The target is the UPF0102 protein A3F87_01525, from unclassified Candidatus Omnitrophota.

Target sequence: MGNKELGDLGEKHAARSLVLKGYSLLARKFRCRFGEIDIIALDKGTLVFIEVRSRSDEEYGLPYETINHRKRQHIRRVATAFQMKYGLLDHDSRFDCVSVIFDKNGNLKDMELIKDAFWS

Starting nanobody, numbered sequentially along the chain: EVQLVESGGGLVQPGGSLRLSCAASGFTFSDYNMAWFRQAPGKEREFVAESFFSGAVLYGASVVGRFTMSRDDSKNTVYLQMNSLRAEDTAVYYCAAKDYIDSEGDYDYWGQGTLVTVSS

Co-folded model of the target and the binder:
Amino acid sequence: MGNKELGDLGEKHAARSLVLKGYSLLARKFRCRFGEIDIIALDKGTLVFIEVRSRSDEEYGLPYETINHRKRQHIRRVATAFQMKYGLLDHDSRFDCVSVIFDKNGNLKDMELIKDAFWS
Amino acid sequence: EVQLVESGGGLVQPGGSLRLSCAASGFTFSDYNMAWFRQAPGKEREFVAESFFSGAVLYGASVVGRFTMSRDDSKNTVYLQMNSLRAEDTAVYYCAAKDYIDSEGDYDYWGQGTLVTVSS
């Protein structure tokens, strides 16, 4: 299974899990010139920008600790573009991460939601 | 041919209410996020509300708590209930539509607008 296919599958699982946890999805794969955000949603009125990290269990590392500084800068710029589009720069917002782990056959093995994941 | 036709605008006193409608045709309505924008003379267009494919609704800060957006997929129509109207709500109100899969760029379709005048 290729990396793109694994990432797409992980995003689908993450989207479903977020809905079951009470999130209301606003966008998937929101893109601008600075990059993309995998999922944008509302969680009890808070605007949430969500990065999905998909892996096989042989490649598993620390989920949100591997999001490097450059990637975080790009995600913040894309989030700002979304907020500017809707006039929401002062709206309560946060960044979450969903870690999705698959076995060799592509079956879901584990999934974890980390709220406020951009602390380091 | 895609059409978005707004109606329900008019003259109203401060504190009053109006209900706007936007009838859509020419596309699969359930595949689109539907939005309201407004533009007062000499001002930039301002986001008012958007009804997302998920059922979530996002409101602009200047109207939250006073305006309610709803959609009726059986009639291909969105509504904007505007309560506690103020002079600064005077504007031409536009309906807009965007395919929920395409996360980039401007809205695909715009209506011609309906005028709301709130006399002080």

All structures and effects on binding here are computed rather than measured, with each outcome reflecting how a prediction model scores the interface.

What happens when the binder's CDR3 takes p.Tyr100Ser, p.Ser103Gly and p.Gly105Leu together?

The variant scores above the starting design and becomes the parent for further mutations. Where glycine had no steady contact, Leu105 lies against target Phe30 and Lys85, with a backbone hydrogen bond to the lysine. Position 103 gives up target Lys29 and Phe30 but still bonds to the Arg31 backbone, while position 100 stays unengaged. The new hydrophobic packing plausibly helps, though no mutation is isolated.

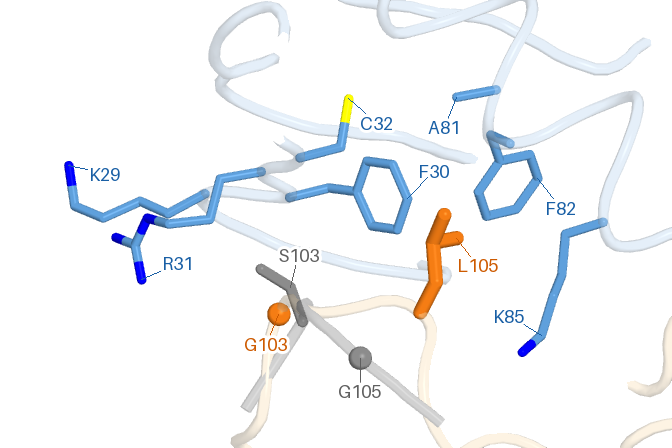
Binder p.Ser103Gly and p.Gly105Leu near target Phe30, Arg31 and Lys85, with old side chains gray, new ones orange and target residues blue. Here and below, any dashes link polar atoms that lie close in one sampled model; the description keeps to bonds found in a majority of the models.

How does p.Glu104Thr, in the same loop, fare?

It scores above the parent and is kept. Both side chains only graze target Phe30 and Arg31, so direct contacts do not explain the gain. Elsewhere, binder Phe37 meets target Lys85, and binder Tyr107 trades packing against that lysine for a hydrogen bond to target Tyr86.

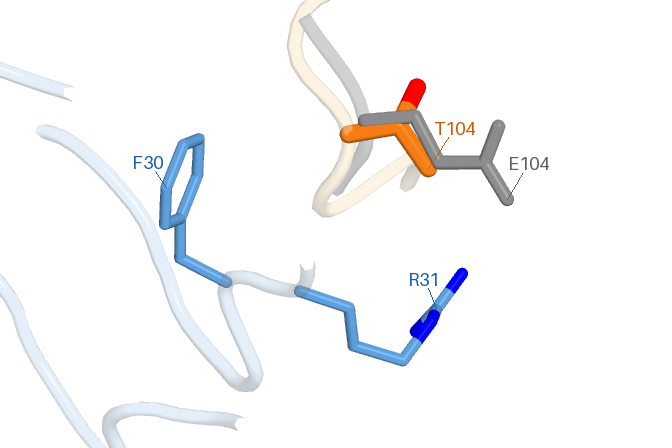
Binder p.Glu104Thr beside target Phe30 and Arg31.

What follows from p.Phe52Ile, p.Phe53Leu and p.Ser54Ile in CDR2?

This variant scores far below the parent and cannot be placed reliably on the target. In the parent, the two rings cover target Leu25, Leu26 and Tyr86, while Ser54 hydrogen-bonds to the Leu25 backbone. Losing aromatic surface, the small polar side chain or both may be responsible.

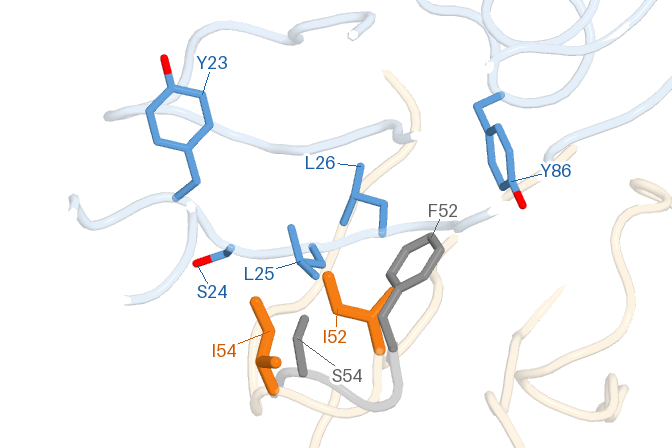
Binder p.Ser54Ile and p.Phe52Ile, overlaid on the parent's pose, near target Leu25, Leu26 and Tyr86.

Does the conservative CDR3 swap p.Leu105Val make a difference?

Yes, it scores far below the parent. Valine retains the contacts with target Phe30 and Lys85, including the backbone hydrogen bond, so the partners alone do not explain the drop. The shorter, beta-branched side chain may fill the space less well.

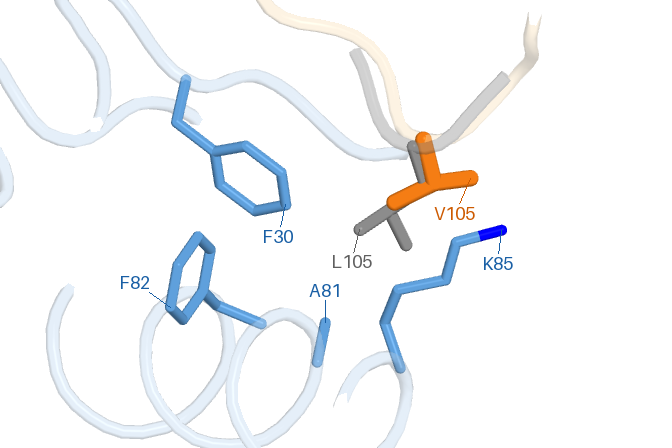
Binder p.Leu105Val among target Phe30, Ala81, Phe82 and Lys85.

And what of p.Leu105Gly?

Glycine also scores far below the parent. Its backbone still bonds to target Lys85, but the packing against Phe30 and Lys85 disappears, and binder Phe37 and Phe53 lose contact with target Lys85 and Leu26, respectively. This suggests that the leucine side chain supplies something the backbone bond cannot.

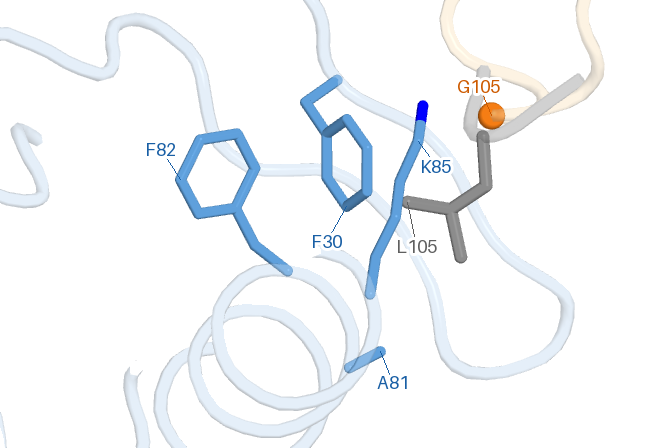
Binder p.Leu105Gly with target Phe30, Ala81, Phe82 and Lys85.

Where does pairing p.Thr104Glu with p.Leu105Gly leave the design?

The pair scores far below the parent. Glu104 gains a backbone bond with target Arg31 and touches Cys32, but binder Gly103 loses its own bond to Arg31, and Gly105 merely brushes target Lys85. The new contacts apparently cannot make up for the missing leucine.

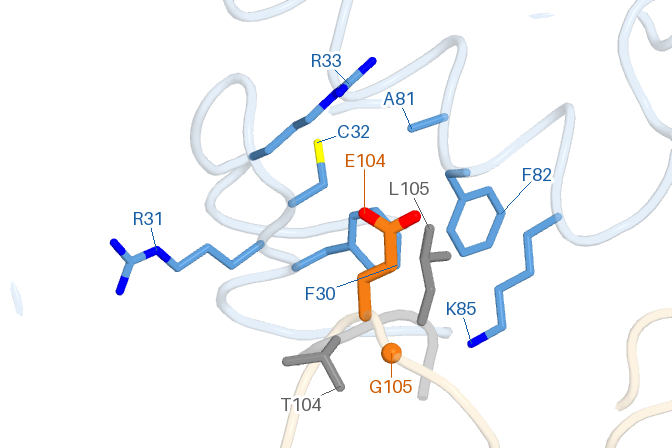
Binder p.Leu105Gly and p.Thr104Glu near target Phe30, Arg31, Cys32 and Lys85.

What does a large aromatic residue do in CDR3, as in p.Thr104Trp?

Tryptophan scores below the parent. It rests on target Arg31 and Cys32, whereas threonine hardly engages the target, but binder Phe37 and Leu58 part from target Lys85 and Phe82, respectively. Added local contact may come at the expense of the fit elsewhere.

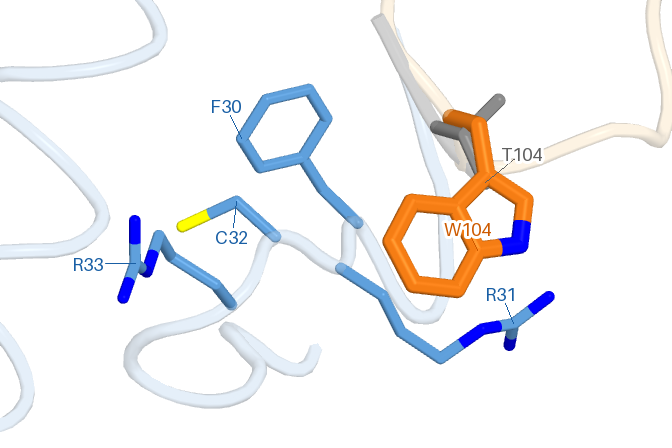
Binder p.Thr104Trp alongside target Phe30, Arg31, Cys32 and Arg33.

How does CDR3 respond to p.Lys98Gln with p.Ile101Ser?

The variant scores above the parent, and both mutations carry forward. Neither new residue makes much contact, but their neighbors do: Asp102 forms a salt bridge with target Arg31, the Thr104 backbone bonds to target Lys85, and Leu105 reaches target Cys32. Binder Phe37, Leu58 and Tyr107 lose some contacts. Removing a positive charge near this basic surface, or a hydrophobic side chain with no target partner, may let the loop settle differently.

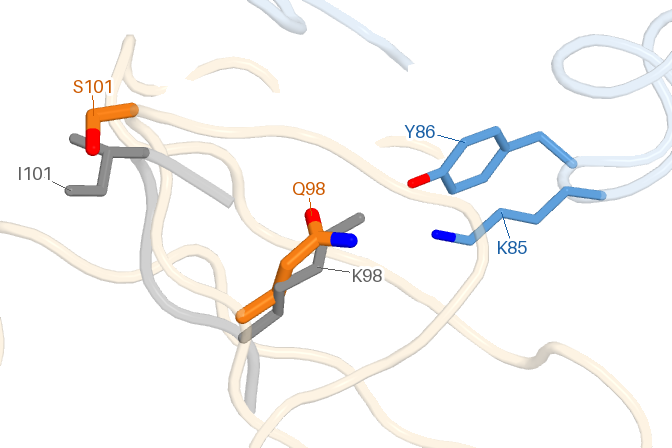
Binder p.Lys98Gln and p.Ile101Ser with target Lys85 and Tyr86.

What is the effect of p.Phe29Ile, p.Leu58Phe and p.Asp106Glu, one in each CDR?

Together they score above the parent, and this variant replaces it. Phe58 keeps leucine's contacts with target Leu26, Tyr86 and Leu88 and extends to Leu42 and Phe82. Binder positions 29 and 106 have no steady contact before or after. Binder Asn33 and Ser100 gain bonds to the backbone of target Leu26 and Arg28, respectively, and Ser54 meets target Ser24. Fuller coverage of the hydrophobic patch is a likely contributor, although Phe58 is not tested alone.

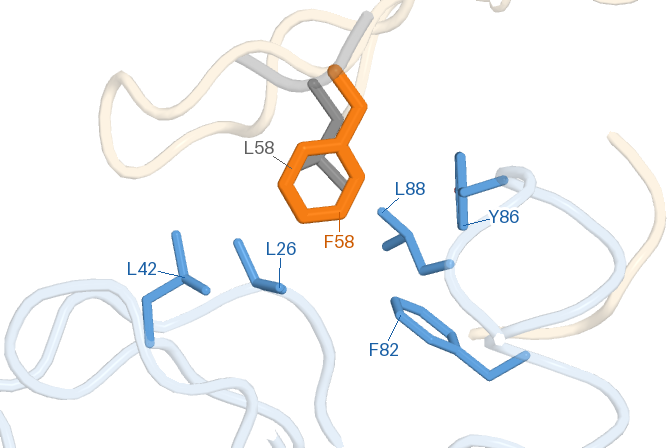
Binder p.Leu58Phe among target Leu26, Leu42, Phe82, Tyr86 and Leu88.

Suppose p.Phe58Tyr in CDR2 joins p.Asp102Glu and p.Gly103Arg in CDR3: what then?

The result scores far below the parent, with no dependable binding geometry. A hydroxyl may be unwelcome in the hydrophobic patch, a longer acid may misalign the salt bridge to target Arg31, and arginine may be repelled where glycine bonded to target Arg28 and Arg31. These possibilities cannot be separated.

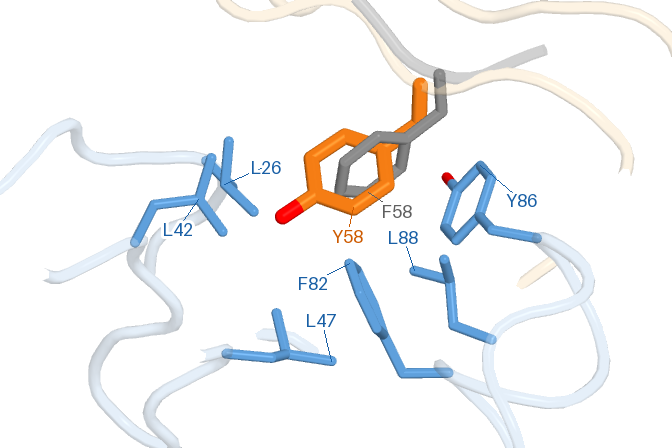
Binder p.Phe58Tyr with target Leu26, Leu42, Phe82, Tyr86 and Leu88.

How do the CDR3 mutations p.Ser100Gly and p.Asp102Leu compare with the parent?

They score below it. Gly100 loses serine's backbone bond with target Arg28, and uncharged Leu102 cannot form the salt bridge, only skimming target Arg28, Lys29 and Arg31. Either loss could matter along such a polar stretch.

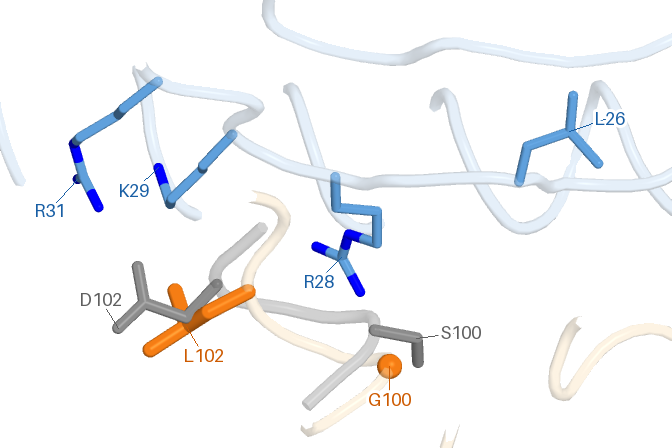
Binder p.Asp102Leu and p.Ser100Gly near target Arg28, Lys29 and Arg31.

What comes of enlarging three CDR3 residues through p.Ser101Arg, p.Gly103Leu and p.Tyr107Trp?

The variant scores far below the parent. Leu103 gains packing against target Ala27, Phe30 and Phe82, and Trp107 reaches target Tyr86 but lacks tyrosine's hydrogen bond to Lys85. Arg101 brings a positive charge close to target Arg28, and binder Phe47, Ser54 and Phe58 shed contacts. Repulsion and crowding may outweigh the gains, which include a salt bridge from binder Asp31 to target Arg28.

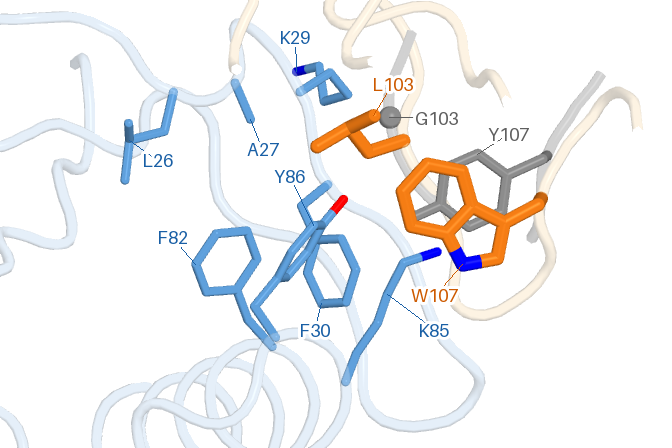
Binder p.Gly103Leu and p.Tyr107Trp with target Ala27, Phe30, Phe82, Lys85 and Tyr86.

How does p.Ser54Phe perform on its own in CDR2?

It scores far below the parent, and its placement on the target is uncertain. Serine sits against target Ser24 and Leu25 and bonds to the Leu25 backbone. Phenylalanine has no hydroxyl and is probably too bulky for this spot beside the strand.

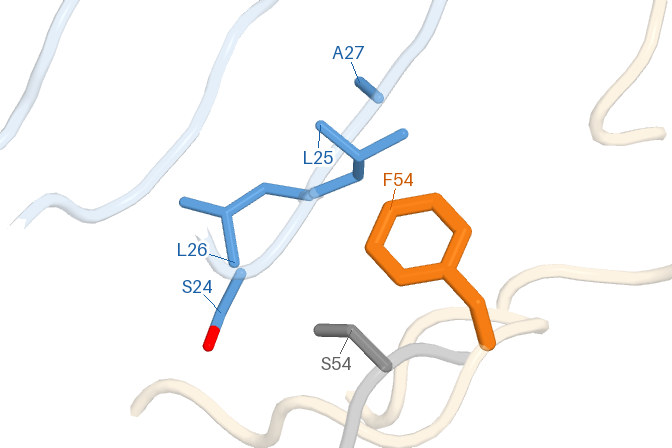
Binder p.Ser54Phe beside target Ser24, Leu25, Leu26 and Ala27.

What if CDR3 carries p.Ser101Asp and p.Leu105Gln?

That combination scores far below the parent. Position 101 remains at the fringe of target Arg28 and Lys29, forming no salt bridge despite its new charge. Gln105 keeps target Phe30 and Cys32 but loses the helix residues Ala81 and Lys85. A polar amide seems a poor substitute for leucine, though the aspartate may also contribute.

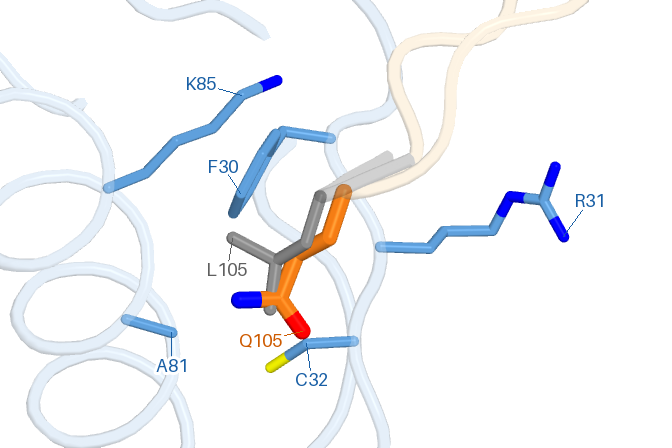
Binder p.Leu105Gln near target Phe30, Cys32, Ala81 and Lys85.

Where does a variant with p.Phe58Leu, p.Gly103Asn and p.Leu105Gly land?

Its score falls far below the parent's. In CDR2, Leu58 holds only target Tyr86 and Leu88. In CDR3, Asn103 loses the backbone bonds with target Arg28 and Arg31, and Gly105 offers just a backbone bond to target Lys85. With packing and hydrogen bonding both reduced, the cost is probably shared.

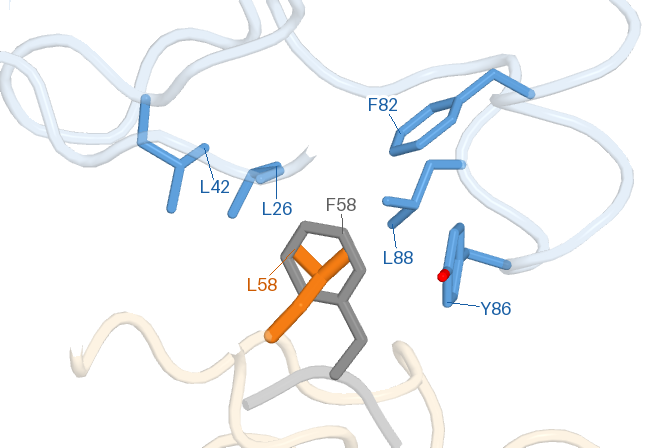
Binder p.Phe58Leu among target Leu26, Leu42, Phe82, Tyr86 and Leu88.

What results from p.Ser54Arg in CDR2 plus p.Tyr107Leu in CDR3?

The two score far below the parent and yield no trustworthy pose. Arginine may not fit where serine meets the backbone of target Leu25, and leucine's side chain cannot reproduce tyrosine's hydrogen bond to target Lys85. Neither can be blamed alone.

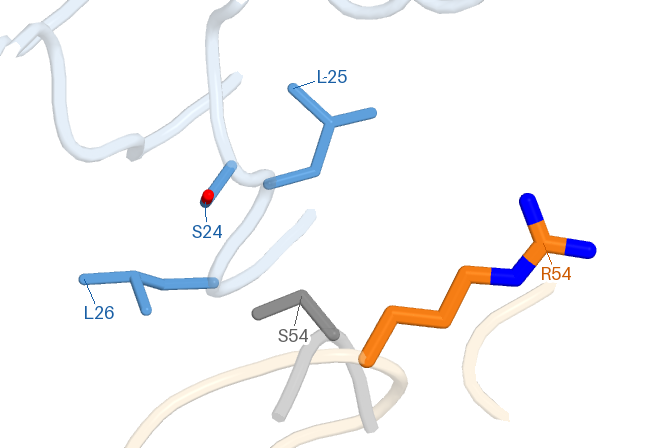
Binder p.Ser54Arg next to target Ser24, Leu25 and Leu26.

Does adding a methyl group to CDR3 through p.Ser100Thr matter?

It does: the variant scores far below the parent. The backbone bond with target Arg28 gives way to a glancing contact. Since glycine also loses this bond, serine may favor a loop shape that neither a branched nor a more flexible residue maintains.

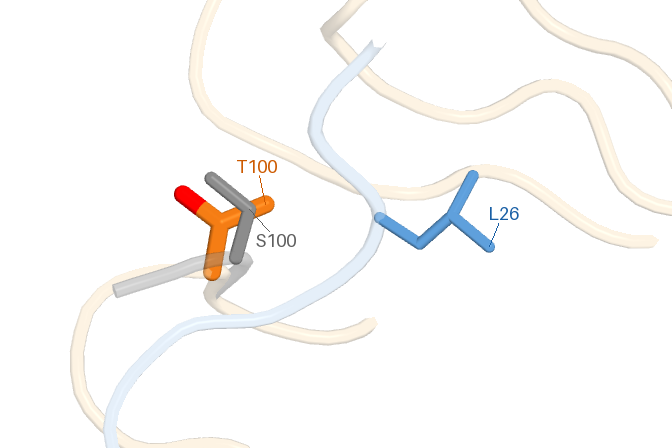
Binder p.Ser100Thr with target Leu26.

How does p.Phe53Leu in CDR2 fare alongside p.Leu105Gly in CDR3?

This variant scores far below the parent and has no reliably modelled position. It removes both the ring lying on target Leu25 and Leu26 and the side chain spanning target Phe30, Cys32, Ala81 and Lys85. Gly105 alone is costly in an earlier parent, so the share due to Leu53 is unknown.

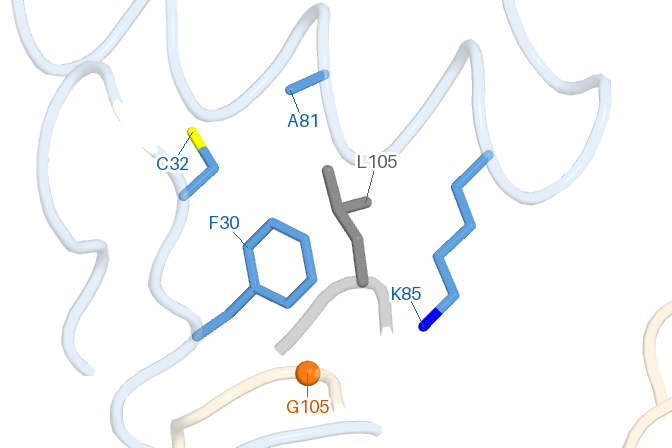
Binder p.Leu105Gly near target Phe30, Cys32, Ala81 and Lys85.

The best design overall carries p.Phe29Ile, p.Leu58Phe, p.Lys98Gln, p.Tyr100Ser, p.Ile101Ser, p.Ser103Gly, p.Glu104Thr, p.Gly105Leu and p.Asp106Glu. It scores far above the starting nanobody, and its interface is predicted with confidence.

Final sequence: EVQLVESGGGLVQPGGSLRLSCAASGFTISDYNMAWFRQAPGKEREFVAESFFSGAVFYGASVVGRFTMSRDDSKNTVYLQMNSLRAEDTAVYYCAAQDSSDGTLEYDYWGQGTLVTVSS

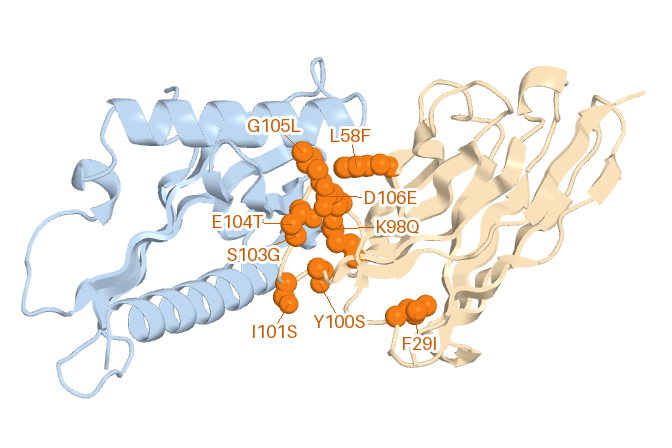
The whole final complex, with the target pale blue, the binder pale orange and side chains that differ from the start as orange spheres.

Against this target, the predictions favor well-fitted hydrophobic packing combined with backbone hydrogen bonds. The clearest packing preference is for binder Leu105, between target Phe30 and the helix bearing Lys85. Aromatic binder residues Phe47, Phe52, Phe53 and Phe58 cover the surface around target Leu25, Leu26, Phe82 and Tyr86, while binder Glu50 and Tyr107 hydrogen-bond to target Tyr86 and Lys85, respectively.

Along the target backbone from Leu25 to Arg31, the predictions favor small binder residues: serine at 54 and 100 and, on evidence from combined mutations only, glycine at 103. Binder Asp102 supplies a negative charge for target Arg31. The predictions argue against shortening Leu105 or enlarging Ser54 or Ser100 and, less directly, against bringing positive charge near target Arg28 and Arg31. Extra bulk at binder position 104 is also disfavored, even when it adds contacts.